Designing a helical minibinder against a Blastocatellia glutaredoxin family protein

A methionine on one of the target's helices lay at the centre of this site, in a hydrophobic patch bordered by charged side chains, loops and a strand edge. The target was a glutaredoxin family protein from Blastocatellia, possibly a single domain of it, and the binder was an 89-residue helical miniprotein. Nothing was assayed, and all structures and effects on binding were model predictions.

Target sequence: MQFDSAFPSNAELICSRMLSLMSNRQTDLPKHQVILYTRPGCHLCEEAKREMYAAGCTNEYTLQEINIESDPVLLHRYRNDIPVITINGAEVFRHQVNSEEFQRRIISESGTRS

Starting binder: GPPKYEEYGSPDEALQDVADFIEELADAIDDPGMAPYYLRRVRRYKRAVREGLEEALRRREAKNAAAFSLLSRVLNPFERELEEKIAAQ

Predicted starting complex, target first:
């Protein structure tokens, strides 16, 4: 995947700095980061977790469950949208998760974002 | 110490400051005497990065969100290494 033809943003330059740093240290990047925004009693959130588990790619990511009630900022932002799922900082699902789409996003990811 | 995310004037300032810190940490990580100092700073920077990621997601700023997520992914193994160095002393 090629970068856009426009000048790189500050965010893209920062990403390049970090990738160079990790390469120079010969350090692998950690597994993909998956965040699930949830709250107690959220049936759709539990279904989303089951779909992610059913995708069979748990070796490829870490899952962090964040209870939006623990932080007023998170509650304000997400109360009407949970479950919300991000992969590596990109929001990819709201309300429900399809196992095959989740797997595709995790396993087939190019590592490039623009 | 590191500022709270809301004290930065912009996402760009936050991204730069965290990246600068990571480069400083990478140069200093092999000094075990400094590990408790850097561990406290890593934890404060991780909090700022989390807040930056959440704001970028709220504003639908995809490139900023990807950058904050990458910074978090880079900080996690440094934190683990610092914890191991402290435990080994």
């Amino acid at each position: 995947m090629q970068f856009d033809s426009a000048f790189p943003s500050n965010a893209e330059l920062i990403c390049s700095r970090m990738l160079s740093l990790m390469s120079n240290r010969q350090t692998d990047l950690p597994k993909h980061q998956v965040i699930l925004y949830t709250r107690p009693g959220c049936h759709l959130c539990e279904e989303a977790k089951r779909e992610m588990y059913a995708a069979g790619c748990t070796n490829e990511y870490t899952l962090q469950e964040i209870n939006i009630e623990s932080d007023p900022v998170l509650l304000h932002r997400y109360r009407n949208d949970i479950p919300v799922i991000t992969i590596n900082g990109a929001e990819v699902f709201r309300h429900q998760v399809n196992s095959e789409e989740f797997q595709r996003r995790i396993i087939s990811e190019s590592g490039t974002r623009s | 110490g590191p500022p709270k995310y809301e004290e930065y004037g912009s996402p760009d300032e936050a991204l730069q400051d965290v990246a600068d810190f990571i480069e400083e940490l990478a140069d200093a990580i092999d000094d075990p005497g400094m590990a408790p100092y850097y561990l406290r700073r890593v934890r404060r920077y991780k909090r700022a990065v989390r807040e930056g990621l959440e704001e970028a997601l709220r504003r639908r700023e995809a490139k900023n969100a990807a950058a904050f997520s990458l910074l978090s992914r880079v900080l996690n193994p440094f934190e683990r290494e610092l914890e191991e160095k402290i435990a080994a002393q």

Initially, binder residues I22, L70, L71 and V74, from its first and third helices, covered that methionine, M18. Each candidate was compared with the parent sequence, meaning the best design so far.

The first candidate changed E to R at position 23, E to N at 54 and R to E at 73. E23 had paired with target R17, R73 had hydrogen bonded to the backbone of target P30, and E54 had no stable partner. Together the mutations were predicted to diminish binding sharply. No reliable complex emerged, perhaps because the charge reversals removed both polar links.

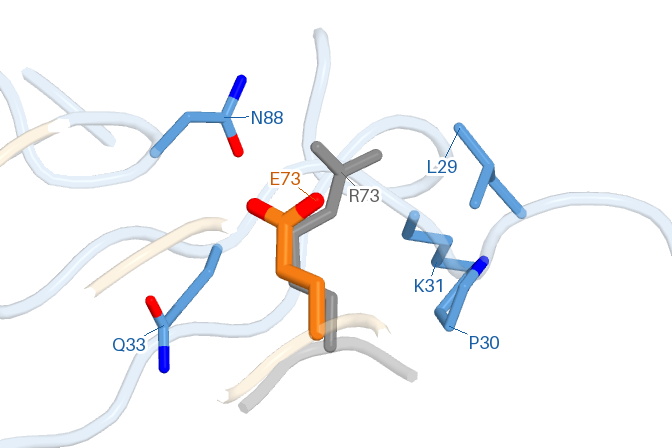
R to E at 73, overlaid on the parent's pose near target P30 and K31, with the old side chain gray, the new one orange and target residues blue. In every panel, a dashed line is a polar contact in that particular model; the text counts only contacts that most of the models share.

Next came L to S at position 15, E to L at 54 and L to R at 57. L15 had rested on target A11, E54 was free, and L57 only grazed target G89 and E91. This candidate was predicted to bind far more weakly. The model could not place it with confidence, leaving the responsible mutation unclear.

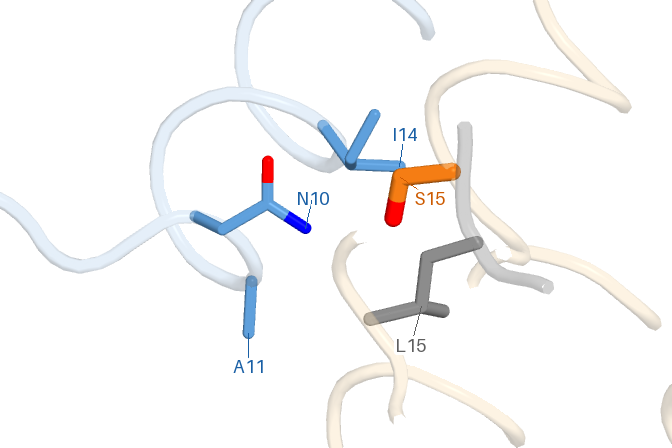
L to S at 15, overlaid on the parent's pose near target N10, A11 and I14.

L to Q at position 15 again replaced the leucine on target A11, alongside R to N at 58, which had no lasting contact. Predicted affinity was essentially unchanged. Q15 hydrogen bonded to target N10 and lay against I14, while binder A19 left I14. A polar side chain seemed acceptable here if long enough to pack.

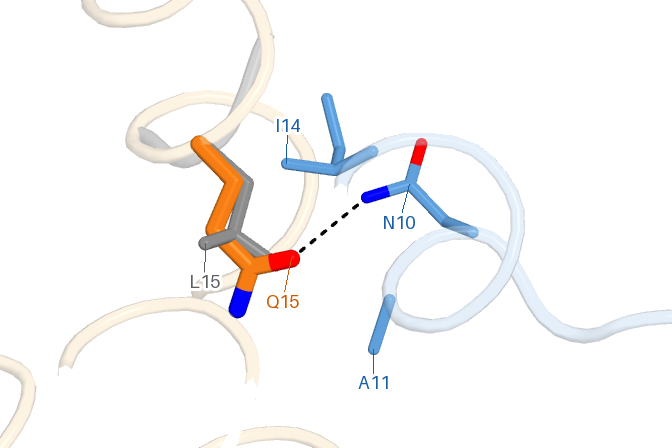
L to Q at 15 beside target N10, A11 and I14.

Another candidate combined L to R at position 57, which skimmed the target's strand edge, with A to R at 62, which had no partner. The pair was predicted to boost binding greatly, and this became the parent sequence. In a shifted pose, R57 hydrogen bonded to the backbone of target I87 and A90, lay against V92 and R105, and formed a salt bridge with E109. R62 merely brushed target S108. Arginine's reach and hydrogen bond donors probably outweighed the nearby positive charge of R105, although it was not tested alone and had not rescued the second candidate.

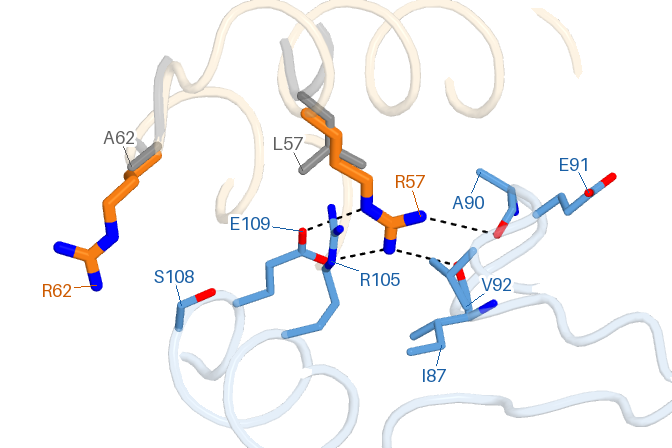
L to R at 57 and A to R at 62, with target I87, A90, V92, S108 and E109.

The following mutations were R to S at position 57, A to L at 66 and R to E at 73. Besides the R57 network, they altered an alanine against target E109 and an arginine lying along target P30, K31, H32 and N88. Predicted affinity decreased steeply. The binder moved, with S57 meeting target Y37, L66 reaching N88 and E73 touching T62, which suggested that the arginines had held it in register.

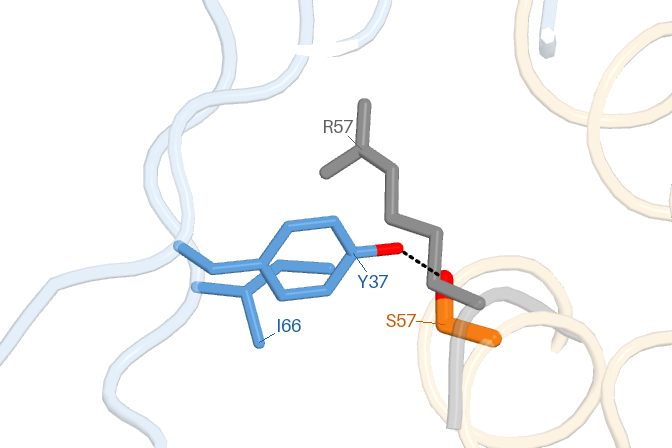
R to S at 57 with target Y37 and I66.

S to H at position 69 was paired with V to F at 74. S69 had hydrogen bonded to target N88 and E109, and V74 had covered target M18 and M22. These were expected to hurt binding badly. The pose shifted, H69 lay against target I107 and S110 without the serine's bonds, and F74 added target L21. Either ring may have been too bulky for the original fit.

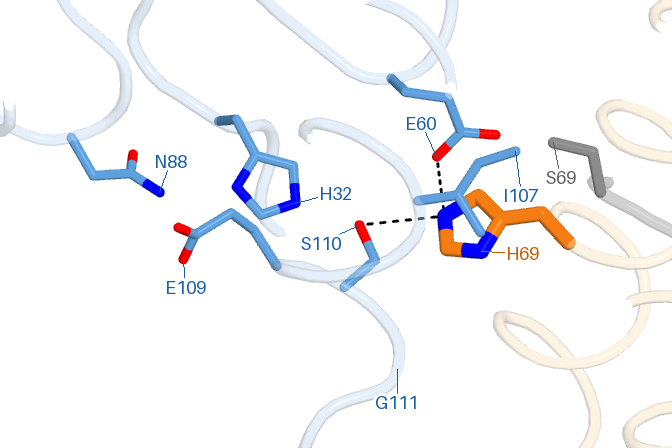
S to H at 69 among target N88, I107, E109 and S110.

A further candidate carried A to L at position 66, A to E at 67 and L to N at 71. These residues had touched target E109, A11 and the I14/M18 pair, respectively. Much weaker binding was predicted, with no dependable docking arrangement. Enlarging close-set alanines while making a central leucine polar plausibly spoiled the fit of the third helix.

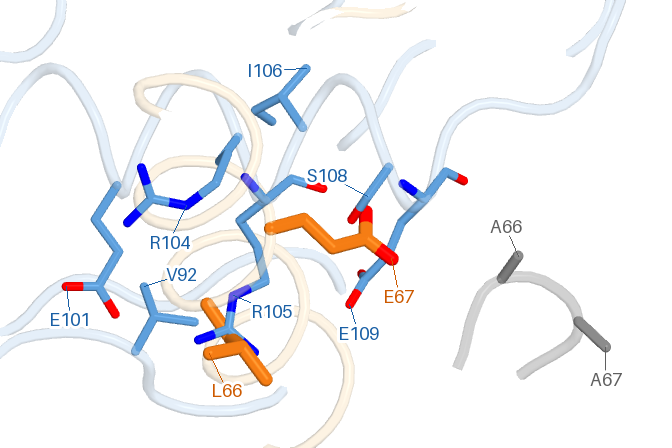
A to E at 67 and A to L at 66, overlaid on the parent's pose with target R105, S108 and E109.

Then came Q to E at position 16, P to G at 36 and L to V at 70. Q16 had lightly touched target N10, I14 and R17, P36 had no steady contact, and L70 sat on target C15, M18 and L29. The candidate was predicted to bind more tightly and became the parent sequence. V70 kept the same partners, E16 remained peripheral and G36 stayed free, while binder R73 gained a hydrogen bond to the backbone of target S110. The smaller valine may have let the helix settle, but the contacts did not single out a cause.

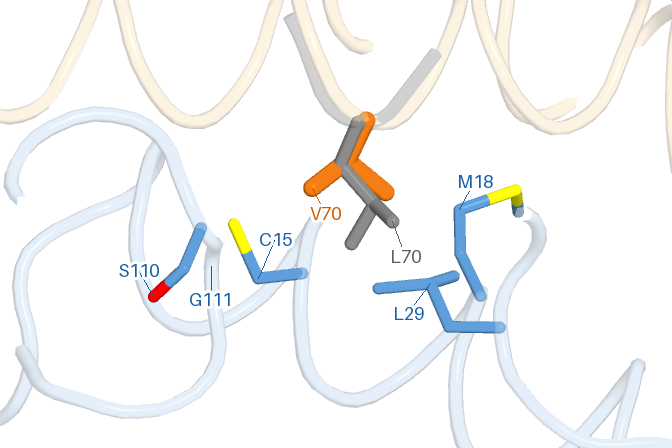
L to V at 70 with target C15, M18 and L29.

R to L at position 50, S to T at 69 and N to A at 76 were tried together. R50 had lain over target G89 and A90, while S69 and N76 hydrogen bonded to target E109 and Q33, respectively. Predicted affinity decreased substantially. Both bonds disappeared, L50 retained only G89, and binder R57 lost its bond to target I87. Even modest substitutions apparently loosened this polar flank.

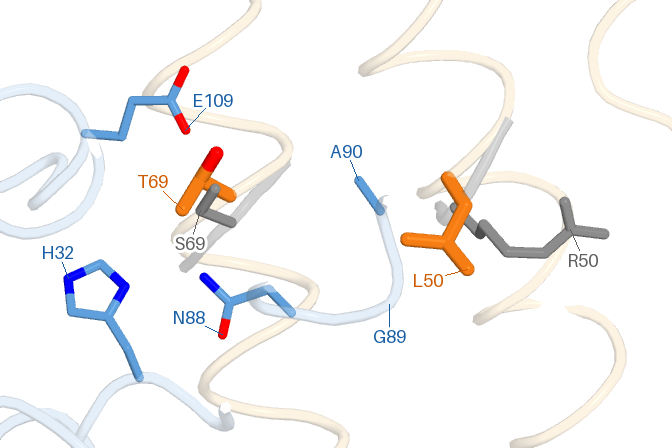
R to L at 50 and S to T at 69, with target G89, A90 and E109.

The next candidate changed A to Y at position 67, against target A11, and F to W at 78, against target R25. This was expected to hurt binding severely. No convincing pose was found, and crowding by either larger side chain was a possible reason.

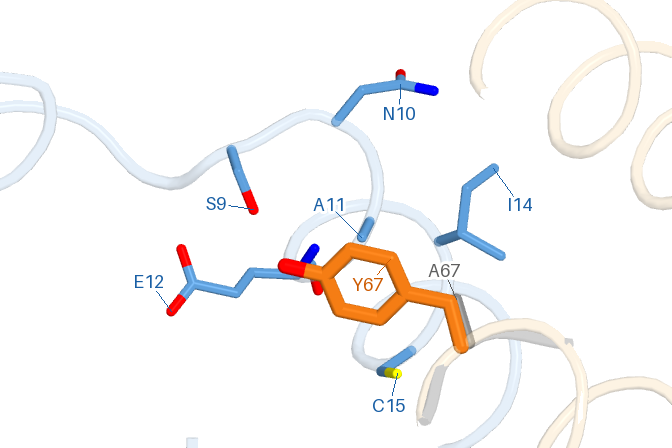
A to Y at 67, overlaid on the parent's pose near target A11, E12, I14 and C15.

A to Y at position 67, facing target A11, was also combined with D to N at 12, where the aspartate had hydrogen bonded to target N10. Again the candidate was predicted to bind far more weakly. Y67 spread across target A11, E12 and C15, while N12 lost the N10 bond. Every replacement of A67 had accompanied a large predicted loss, suggesting little spare room there.

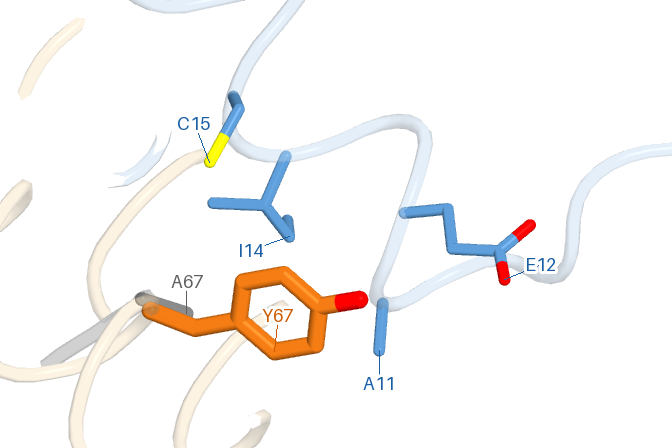
A to Y at 67 against target A11, E12, I14 and C15.

Another set comprised D to N at position 20, R to Q at 73 and P to Y at 77. D20 had paired with target R17, P77 touched target P30, and R73 bonded to the backbone of target P30, E109 and S110. The set was predicted to diminish binding markedly. Y77 reached target M22 and T27 as well as P30, but N20 offered R17 only a hydrogen bond and Q73 kept just the P30 bond. Glutamine probably could not span both loops as arginine had.

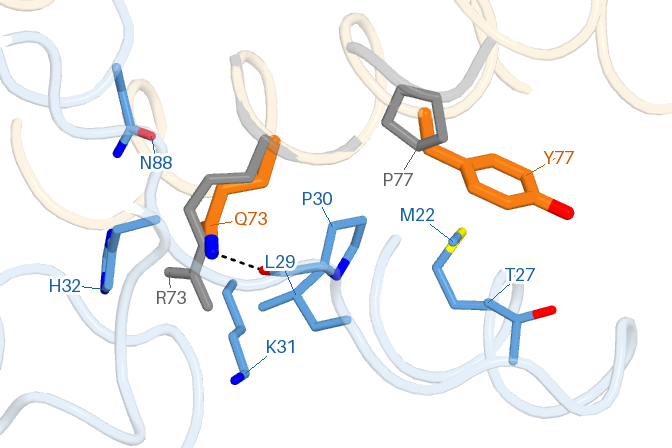
R to Q at 73 and P to Y at 77, with target M22, T27, P30 and N88.

P to Y at position 77, over target P30, recurred with E to Q at 16 and R to L at 57. E16 had been marginal, whereas R57 gripped the target's strand edge and E109. A large decrease in affinity was predicted. Q16 bonded to target N10 and Y77 again reached M22, but L57 hardly met the target. Leucine's inability to make arginine's polar bonds was the likeliest explanation.

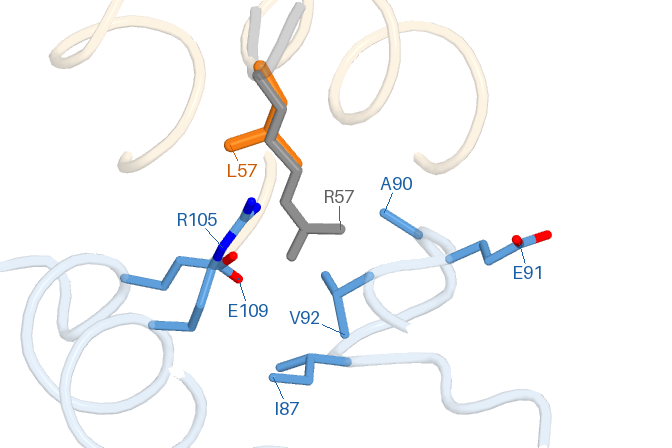
R to L at 57 near target I87, A90, R105 and E109.

The next mutations were D to L at position 12, A to L at 26 and K to L at 63. D12 had bonded to target N10, A26 grazed target L21 and R25, and K63 paired with target E12. They were expected neither to help nor to hurt appreciably, so the parent sequence stayed. Each leucine packed on its predecessor's partners. Either the lost polar bonds mattered little or the packing compensated.

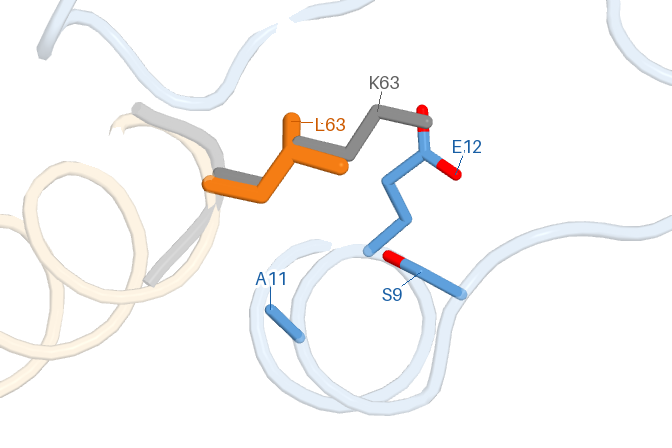
K to L at 63 beside target S9, A11 and E12.

L to M at position 15, on target A11 and I14, came with R to E at 57, the partner of target E109. This candidate was predicted to bind much more weakly. M15 preserved the leucine's contacts, whereas E57 lost the backbone bonds and put a negative charge near E109, making it the probable cause.

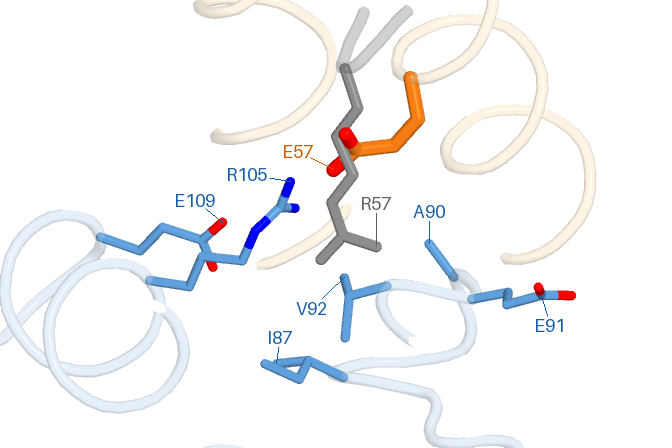
R to E at 57 near target I87, A90, R105 and E109.

P to L at position 11, R to L at 57 and N to D at 76 followed. P11 had no stable contact, R57 held the target's strand edge, and N76 bonded to target Q33. Predicted affinity decreased heavily. None of the new residues engaged the target steadily, and the pose shifted, pulling binder R50 and L53 off target residues 88 to 90. The second helix again seemed to depend on R57.

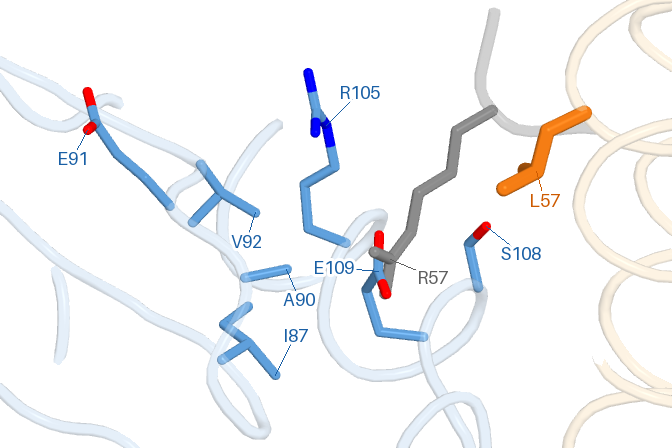
R to L at 57 with target I87, A90, V92 and E109.

P to S at position 11, R to E at 62 and P to Y at 77 were then combined. P11 was free, R62 brushed target S108 and S114, and P77 touched target P30. The combination was predicted to boost binding and was kept. S11 remained free, E62 formed a salt bridge with target R104, and Y77 covered target M22 and P30. Either new contact could have contributed. The earlier losses with Y77 had both involved replacing R57 or R73, which may have masked any benefit.

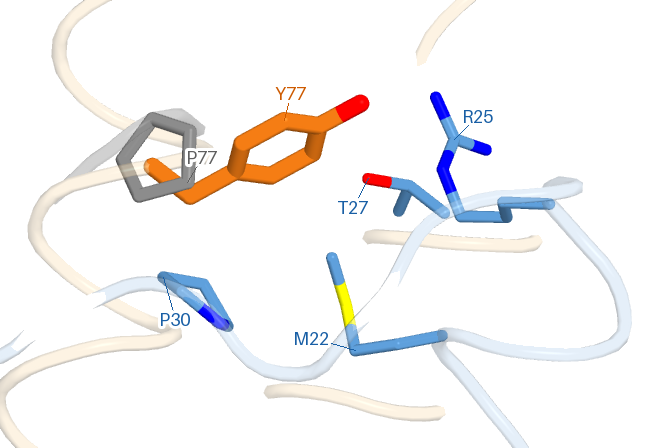
P to Y at 77 with target M22, R25, T27 and P30.

That candidate was the best overall, with a confidently modelled interface and far tighter predicted binding than the start. It had acquired S11, E16, G36, R57, E62, V70 and Y77.

Final binder: GPPKYEEYGSSDEALEDVADFIEELADAIDDPGMAGYYLRRVRRYKRAVREGLEEARRRREEKNAAAFSVLSRVLNYFERELEEKIAAQ

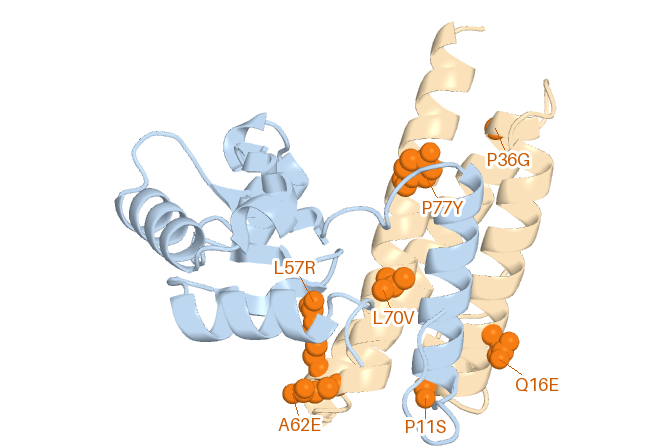
The final complex, with the target pale blue, the binder pale orange and side chains differing from the start as orange spheres.

The predictions favored a compact hydrophobic centre, with binder I22, V70, L71 and V74 over target M18, and aromatic Y77 and F78 toward target M22, P30 and R25. Arginines at binder positions 57 and 73 appeared to anchor the target's strand edge and loops through backbone hydrogen bonds, supported by polar S69 and N76. Acidic residues at binder positions 16, 20 and 23 suited target R17, as those at 62 and 81 suited R104 and R25. Binder positions 12, 15, 26 and 63 tolerated some variation. The predictions argued, always from combined mutations, against shortening or reversing the charge of either anchoring arginine, enlarging binder residues 66, 67 or 69, and putting polar side chains in the hydrophobic centre.